# Mutational analysis of a nanobody designed against a bacterial DUF1844 domain-containing protein

Target sequence: MSQEKATFIHLIVSMAEAAYVNLGVVEDPFTKKKAKDLKQAKYTIDMLEVLKEKTKGNLNKEEEELFDEVLYDLRVRYLEESKQSG

Starting nanobody (VHH): QVQLQESGGGLVQAGSSLRLACAATGSVSYLRSMGWYRQAPGKQRGMVAIISLFGRATYADSVKGRFTISRDNAKNTVYLQMNSLKPEDTATYYCHARAFGGDDLPPEEYNYWGQGTQVTVSS

Predicted structure:
Amino acid sequence: MSQEKATFIHLIVSMAEAAYVNLGVVEDPFTKKKAKDLKQAKYTIDMLEVLKEKTKGNLNKEEEELFDEVLYDLRVRYLEESKQSG
Amino acid sequence: QVQLQESGGGLVQAGSSLRLACAATGSVSYLRSMGWYRQAPGKQRGMVAIISLFGRATYADSVKGRFTISRDNAKNTVYLQMNSLKPEDTATYYCHARAFGGDDLPPEEYNYWGQGTQVTVSS
Repeated sequence: MSQEKATFIHLIVSMAEAAYVNLGVVEDPFTKKKAKDLKQAKYTIDMLEVLKEKTKGNLNKEEEELFDEVLYDLRVRYLEESKQSG
Repeated sequence: QVQLQESGGGLVQAGSSLRLACAATGSVSYLRSMGWYRQAPGKQRGMVAIISLFGRATYADSVKGRFTISRDNAKNTVYLQMNSLKPEDTATYYCHARAFGGDDLPPEEYNYWGQGTQVTVSS
């Protein structure tokens, strides 16, 4: 089995995955079911925003691009899922 | 530094299904996108399907509803499920990947291509 090395990118991806699960667009790895918890999704996205601010100016190019893309996609999906009835 | 290896091509009859796989190896962090392009004889290479790191997919109009792209980030592998194949799907299918960190660099420094796998659909 491959070994995953702890990196900042792995931290971002792990938090993003938790947000996607709470948005209901990815199955929960333990229950194997999709379920929305938009309050928890929003909280996780907010935590990522705090993390981005606290690391501002201290990211390499790969980290910056990945972080920007993740936050953009999560914000868009949050809006999509919060407007599900529309 | 990233190497792409395609598999799953072959010769099939119209109406059949095939599943392509492409594994990325080498100095691999998370890839911004992975996807498939195809080129038939006498044609230019064209996009078939692209999937972002977190699963947002885009398809060429000609394959929507018949092809499904998916991605396993733990394995850095992308798959193309091709259903209801038609003779016009006959082409060499190329895996493509794009790395993060290349916005300021020439495309050849952050885009990677496989060598291609042949898909032939007979009538």

The site is largely helical, with a hydrophobic patch (target Ile9, Val13, Leu66 and Val70) beside an acidic stretch (target Glu62, Glu65, Glu69, Asp73 and Glu80). The nanobody initially engages it through residues including Tyr30 and Arg32 in CDR1, Phe54 and Arg56 in CDR2, and Phe100 in CDR3. Numbering is sequential along each chain, not by an antibody scheme.

All structures and effects on binding are computational predictions, not laboratory measurements. Each candidate is compared with its parent, the best design so far.

## Candidate 1

S29N/F54E/R56Q/G101Y is predicted to weaken binding greatly, and no reliable complex emerges. In the parent, Phe54 rests against target Val13, Ala16, Tyr20 and Val70, while Arg56 pairs with target Asp73 and Glu80. Trading these interactions for extra negative charge probably suits the acidic surface poorly.

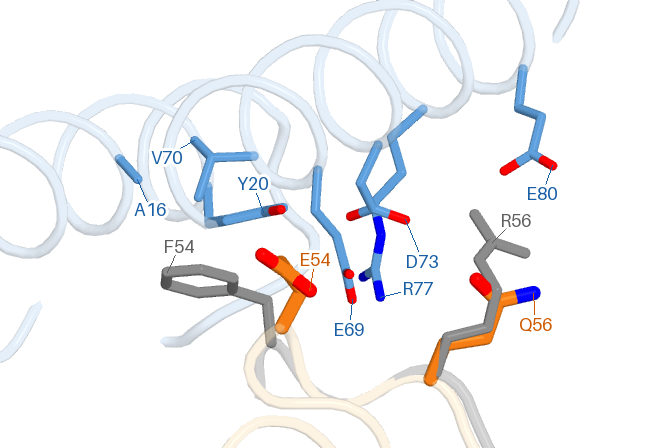
F54E/R56Q is overlaid on the parent pose, with old side chains gray, new ones orange and target residues, including Tyr20, Val70 and Asp73, blue. Only one of the repeated predictions is pictured each time, with dashes for its possible hydrogen bonds; the text counts only contacts that most of the models share.

## Candidate 2

Y30L/F54I/G101F/D103N is strongly disfavored by the calculation and cannot be placed with confidence. It removes the rings of both Phe54 and Tyr30, which lies against target Ile9 and Val13, but no single mutation can be blamed.

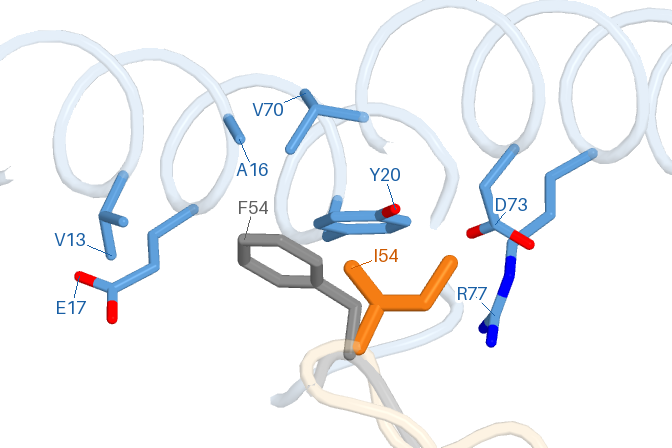
F54I is overlaid on the parent pose near target Val13, Tyr20 and Val70.

## Candidate 3

G55H/L105M is predicted to strengthen binding and becomes the parent. Whereas Gly55 only grazes target Arg77, His55 hydrogen-bonds to target Glu17 and nestles against target Tyr20, Val25 and Val26. The pose shifts, moving Phe54 from target Ala16 and Tyr20 toward Glu69 and Asp73. Binder position 105 makes no persistent contact, so the likelier contributor is histidine, whose ring offers both packing surface and polar atoms.

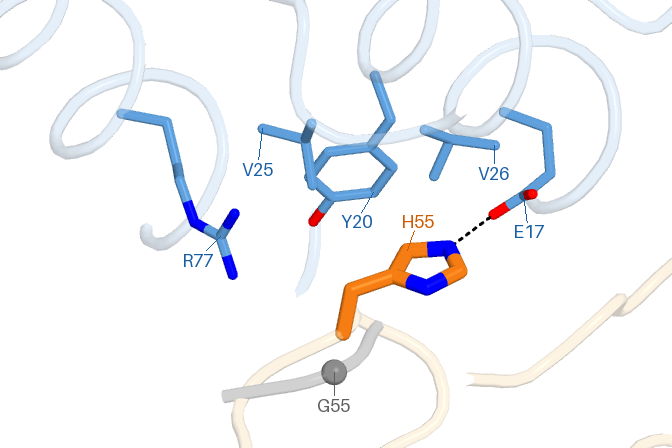
G55H is shown with target Glu17, Tyr20, Val25 and Val26.

## Candidate 4

Y30K/F54L/F100L/G101S is predicted to be neutral and is not retained. In a shifted pose, Leu54 keeps most of the phenylalanine's contacts, while Leu100 loses target Leu66. Lys30 exchanges the tyrosine's contacts with target Ile9, His10 and Val13 for a salt bridge to target Glu62, which may offset the losses.

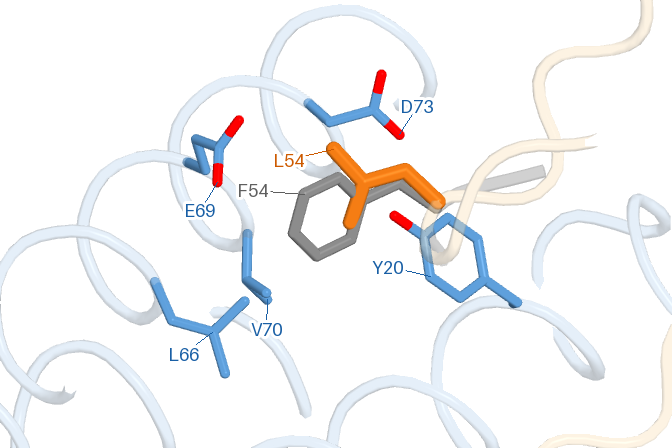
F54L is shown with target Glu69, Val70 and Asp73.

## Candidate 5

R32N/L53Y underperforms badly in silico. Asn32 loses the arginine's salt bridge to target Glu69. Tyr53 presses against target Leu66 and Val70, where leucine made at most glancing contact, and the pose shifts. Either lost charge or added bulk could be responsible.

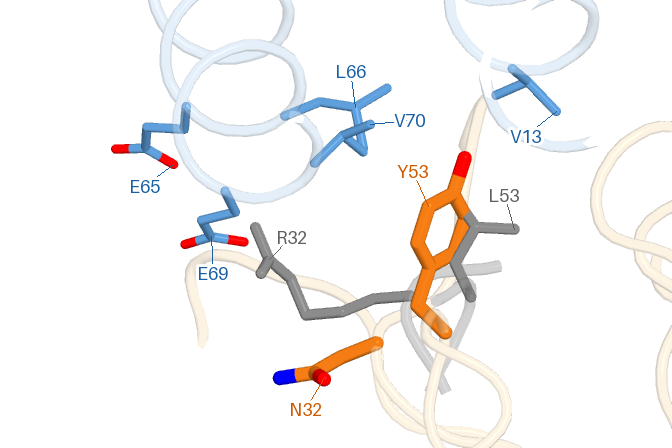
R32N/L53Y appears with target Leu66, Glu69 and Val70.

## Candidate 6

Y30N/F54D is expected to reduce affinity sharply. Asp54 replaces a hydrophobic ring with a carboxylate beside target Asp73, suggesting repulsion, and in the altered pose Arg56 loses its salt bridge to that residue. Asn30 hydrogen-bonds to target Glu62 but gives up the tyrosine's hydrophobic contacts.

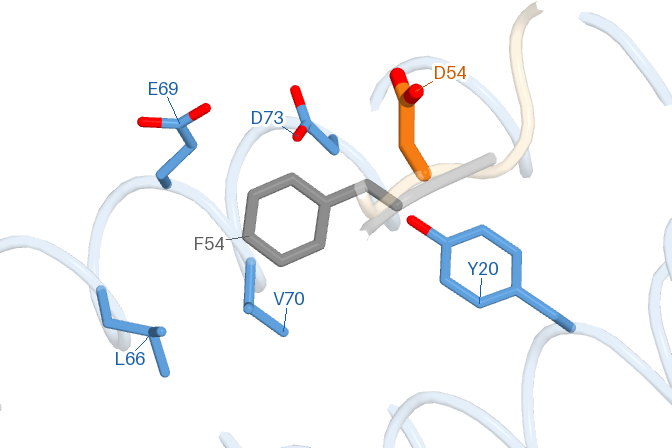
F54D is drawn with target Tyr20, Val70 and Asp73.

## Candidate 7

Y30T/R32K/R56Y/F100L is predicted to be highly deleterious. Lys32 preserves the salt bridge to target Glu69, and Leu100 still reaches target Leu66. However, Tyr56 offers target Asp73 a hydrogen bond instead of a charge pair, and Thr30 retains only target Ile9, making these the more plausible liabilities.

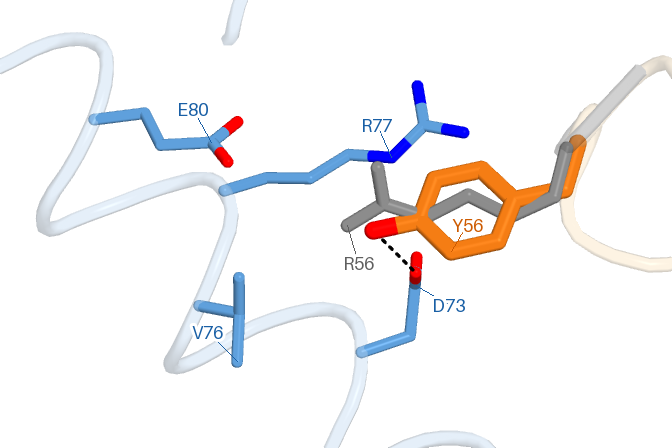
R56Y is shown with target Asp73, Arg77 and Glu80.

## Candidate 8

With S29L/Y30N/R32F/F54H, predicted binding is far weaker, and no dependable pose is found. The mutations remove the charge facing target Glu69 and make two packing residues, Tyr30 and Phe54, more polar. These costs may compound.

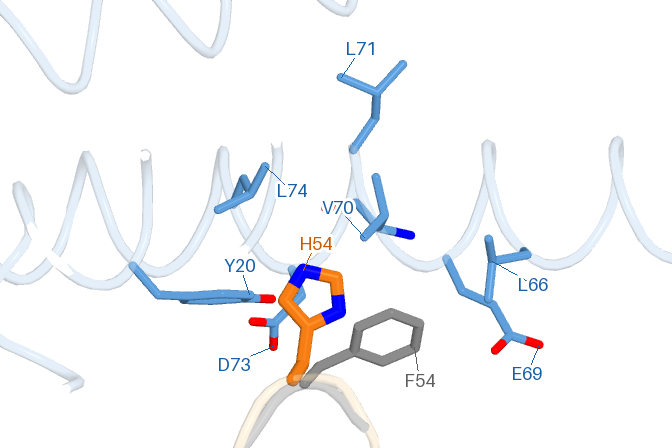
F54H is overlaid on the parent pose near target Leu66, Val70 and Asp73.

## Candidate 9

L31I/F100R/G102N/E108S is expected to enhance affinity greatly, and all four mutations are carried forward. Phe100 leaned on target Leu66; Arg100 instead lies against target Glu62 and forms a salt bridge with it. Tyr30 moves from target His10 and Val13 toward Glu62 and Leu66.

The other mutated positions make no lasting contact before or after. The new charge pair is thus a plausible, though not isolated, cause, and removing binder Glu108 may also suit an acidic partner.

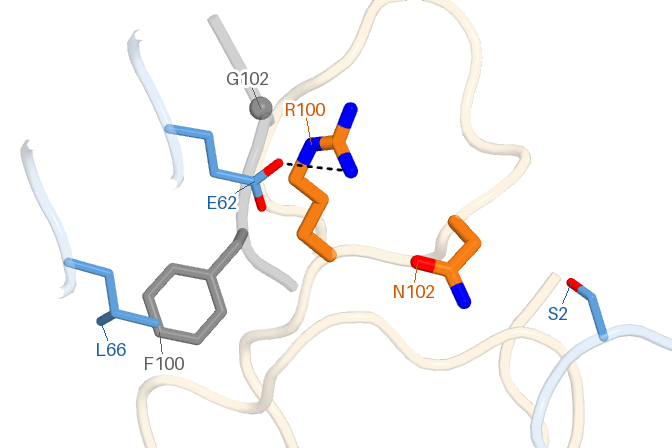
F100R/G102N appears with target Ser2, Glu62 and Leu66.

## Candidate 10

S27F/R56A is strongly disfavored by the calculation. Binder position 27 only brushes target Gln3 with either side chain, whereas Ala56 forfeits the salt bridges to target Asp73 and Glu80. This points to Arg56 as an anchor, despite the like charge of nearby target Arg77.

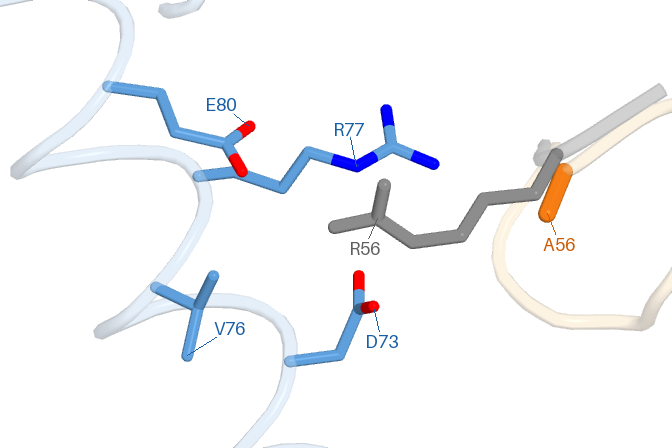
R56A is drawn with target Asp73, Arg77 and Glu80.

## Candidate 11

G26S/R56K is predicted to weaken binding. Ser26 remains peripheral. Lys56 pairs with target Asp73 but not Glu80, and Arg100 switches from target Glu62 to Glu65. Arginine's longer, forked side chain appears better able than lysine's to span two carboxylates.

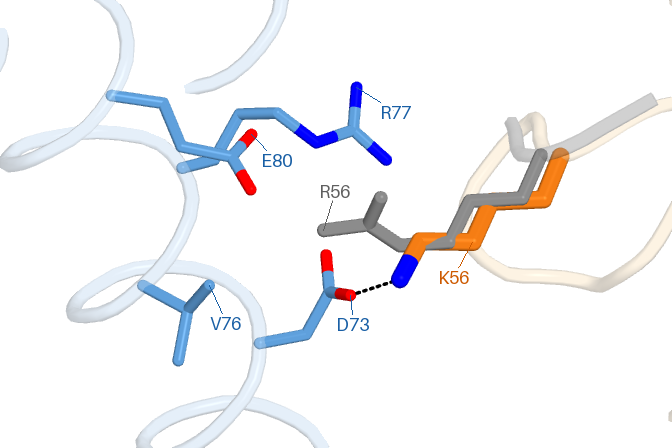
R56K is shown with target Asp73, Arg77 and Glu80.

## Candidate 12

L53I/F54R/H55W/R56T severely underperforms in silico, leaving the binding mode unresolved. This rewrite of CDR2 puts charge at a packing position, enlarges His55 and removes the Arg56 salt bridges. The individual effects cannot be separated.

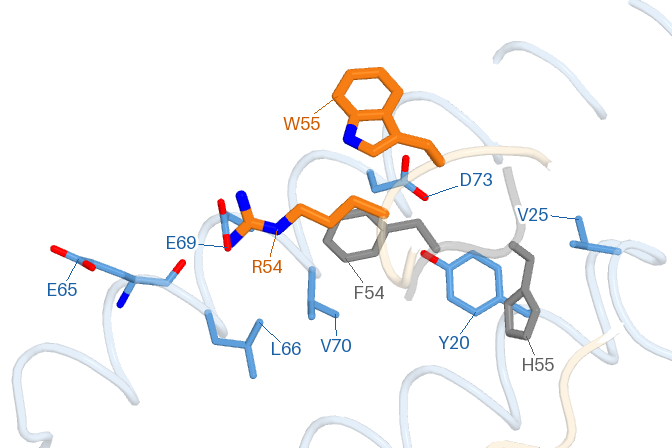
F54R/H55W is overlaid on the parent pose near target Tyr20, Val25 and Glu69.

## Candidate 13

Y30L/N102D is predicted to be deleterious. Tyr30 sits against target Ile9, Glu62 and Leu66, whereas the smaller leucine only skims the surface. Lost packing is a likely cause, although Asp102, without steady contact, adds negative charge that could also matter.

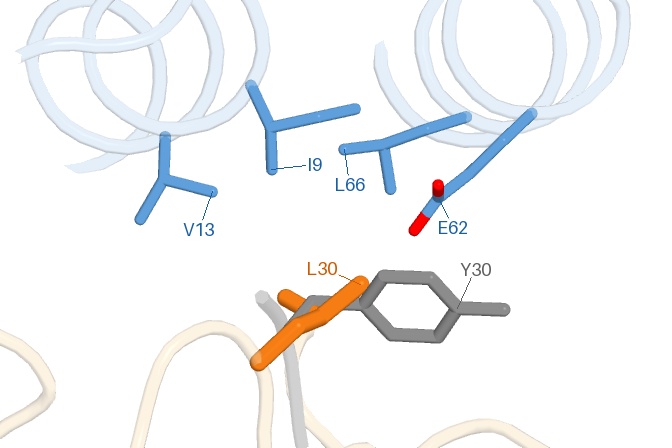
Y30L appears with target Ile9, Val13, Glu62 and Leu66.

## Candidate 14

For Y30R/R32D/F54D/R56L, the calculation predicts much weaker binding and yields no trustworthy pose. The arginines that pair with target Glu69, Asp73 and Glu80 disappear and two aspartates arrive, probably turning attraction into repulsion.

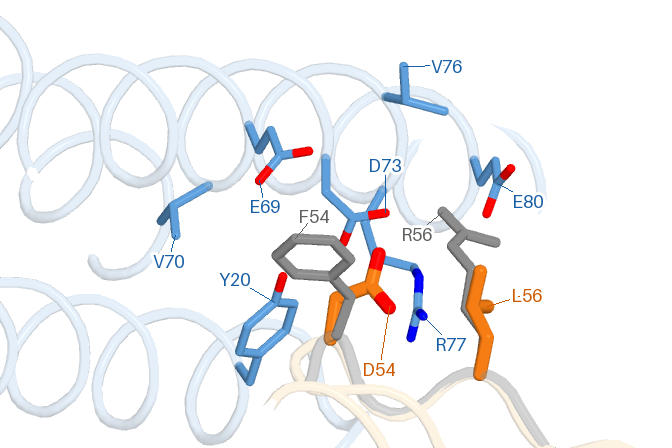
F54D/R56L is overlaid on the parent pose near target Glu69, Asp73 and Glu80.

## Candidate 15

S27T/Y30W/F54N/R100E is expected to reduce affinity substantially, and its placement is uncertain. Glu100 reverses the charge that complements target Glu62, while Asn54 lacks the ring that covers target Val70. Both could contribute.

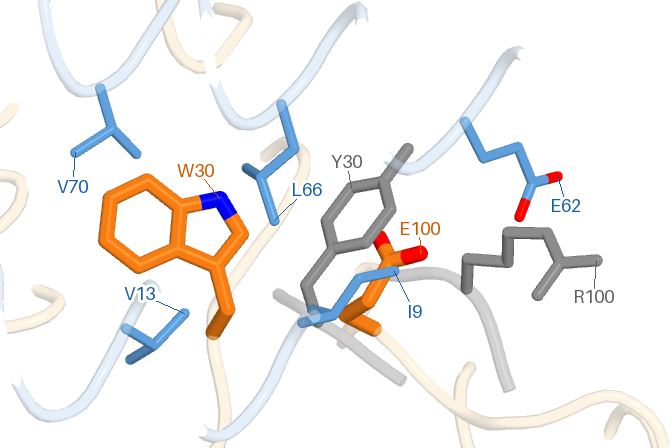
Y30W/R100E is drawn with target Ile9, Glu62 and Leu66.

## Candidate 16

R32Q/L53G/F54R/R56K is heavily disfavored by the calculation, with no well-defined complex. It removes the Arg32 charge and Phe54 ring and repeats the lysine of candidate 11. Arginine at binder position 54 does not compensate, suggesting that the location of positive charge matters.

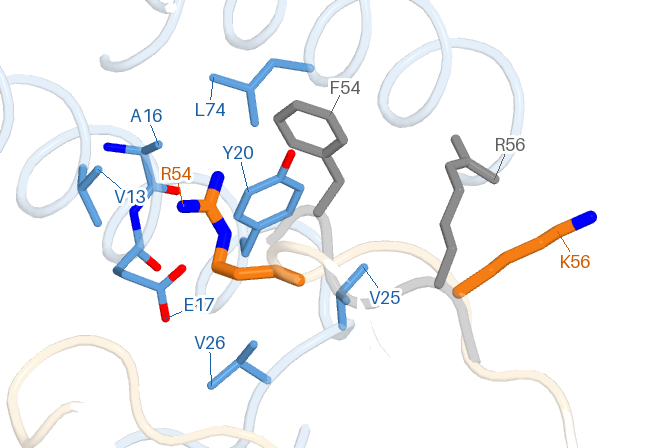
F54R/R56K is overlaid on the parent pose near target Val13, Glu17 and Tyr20.

## Candidate 17

V28A/Y30K/F54Y/H55N is predicted to weaken binding markedly and gives no credible pose. Asn55 may not reproduce the histidine's packing against target Tyr20, Val25 and Val26, and Tyr54 adds a hydroxyl at a packed position. Lys30 also occurs in the neutral candidate 4, so its role is unclear.

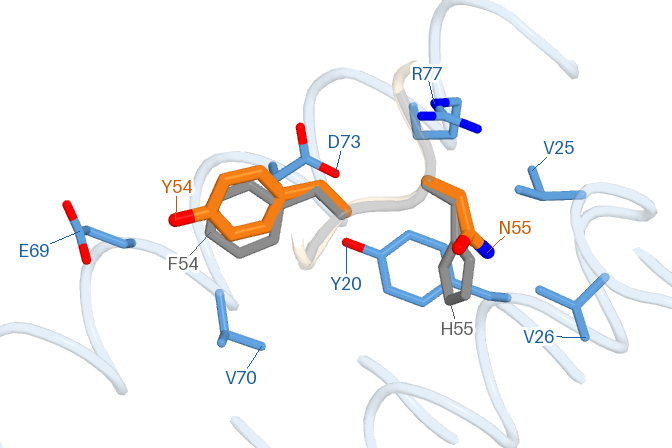
F54Y/H55N is overlaid on the parent pose near target Tyr20, Val25 and Val70.

## Final design and target preferences

Candidate 9 is the best overall. It carries L31I/G55H/F100R/G102N/L105M/E108S and is predicted to bind far more strongly than the starting nanobody.

Final sequence: QVQLQESGGGLVQAGSSLRLACAATGSVSYIRSMGWYRQAPGKQRGMVAIISLFHRATYADSVKGRFTISRDNAKNTVYLQMNSLKPEDTATYYCHARARGNDDMPPSEYNYWGQGTQVTVSS

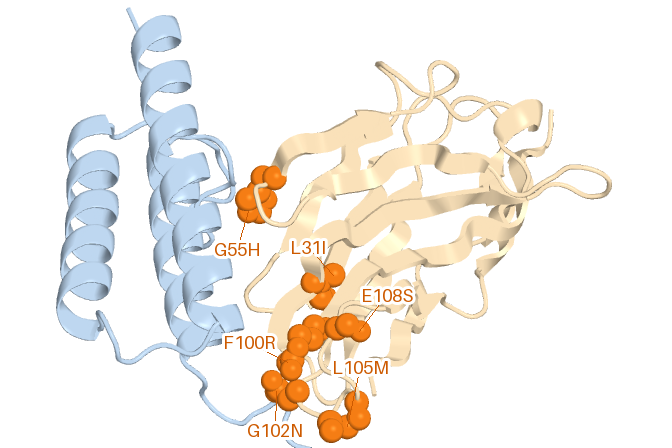
The final complex is shown with the target pale blue, the binder pale orange and side chains that differ from the start as orange spheres.

The predictions favor positive side chains aligned with the acidic stretch: Arg100 facing target Glu62, Arg32 facing target Glu69, and Arg56 spanning target Asp73 and Glu80. They also favor rings for packing: Tyr30 on target Ile9 and Leu66, Phe54 over target Val70, and His55 against target Tyr20, Val25 and Val26, with a hydrogen bond to target Glu17. Binder Val28 (through its backbone), Ser29 and framework Asn73 add hydrogen bonds to target His10, Glu62 and Glu17, respectively.

The calculations discourage acidic residues facing the target's carboxylates, loss of charge at binder positions 32 and 56, and polar or charged residues at binder position 54, where only leucine appears in a tolerated variant. Because every candidate combines mutations, these preferences for individual positions remain inferences.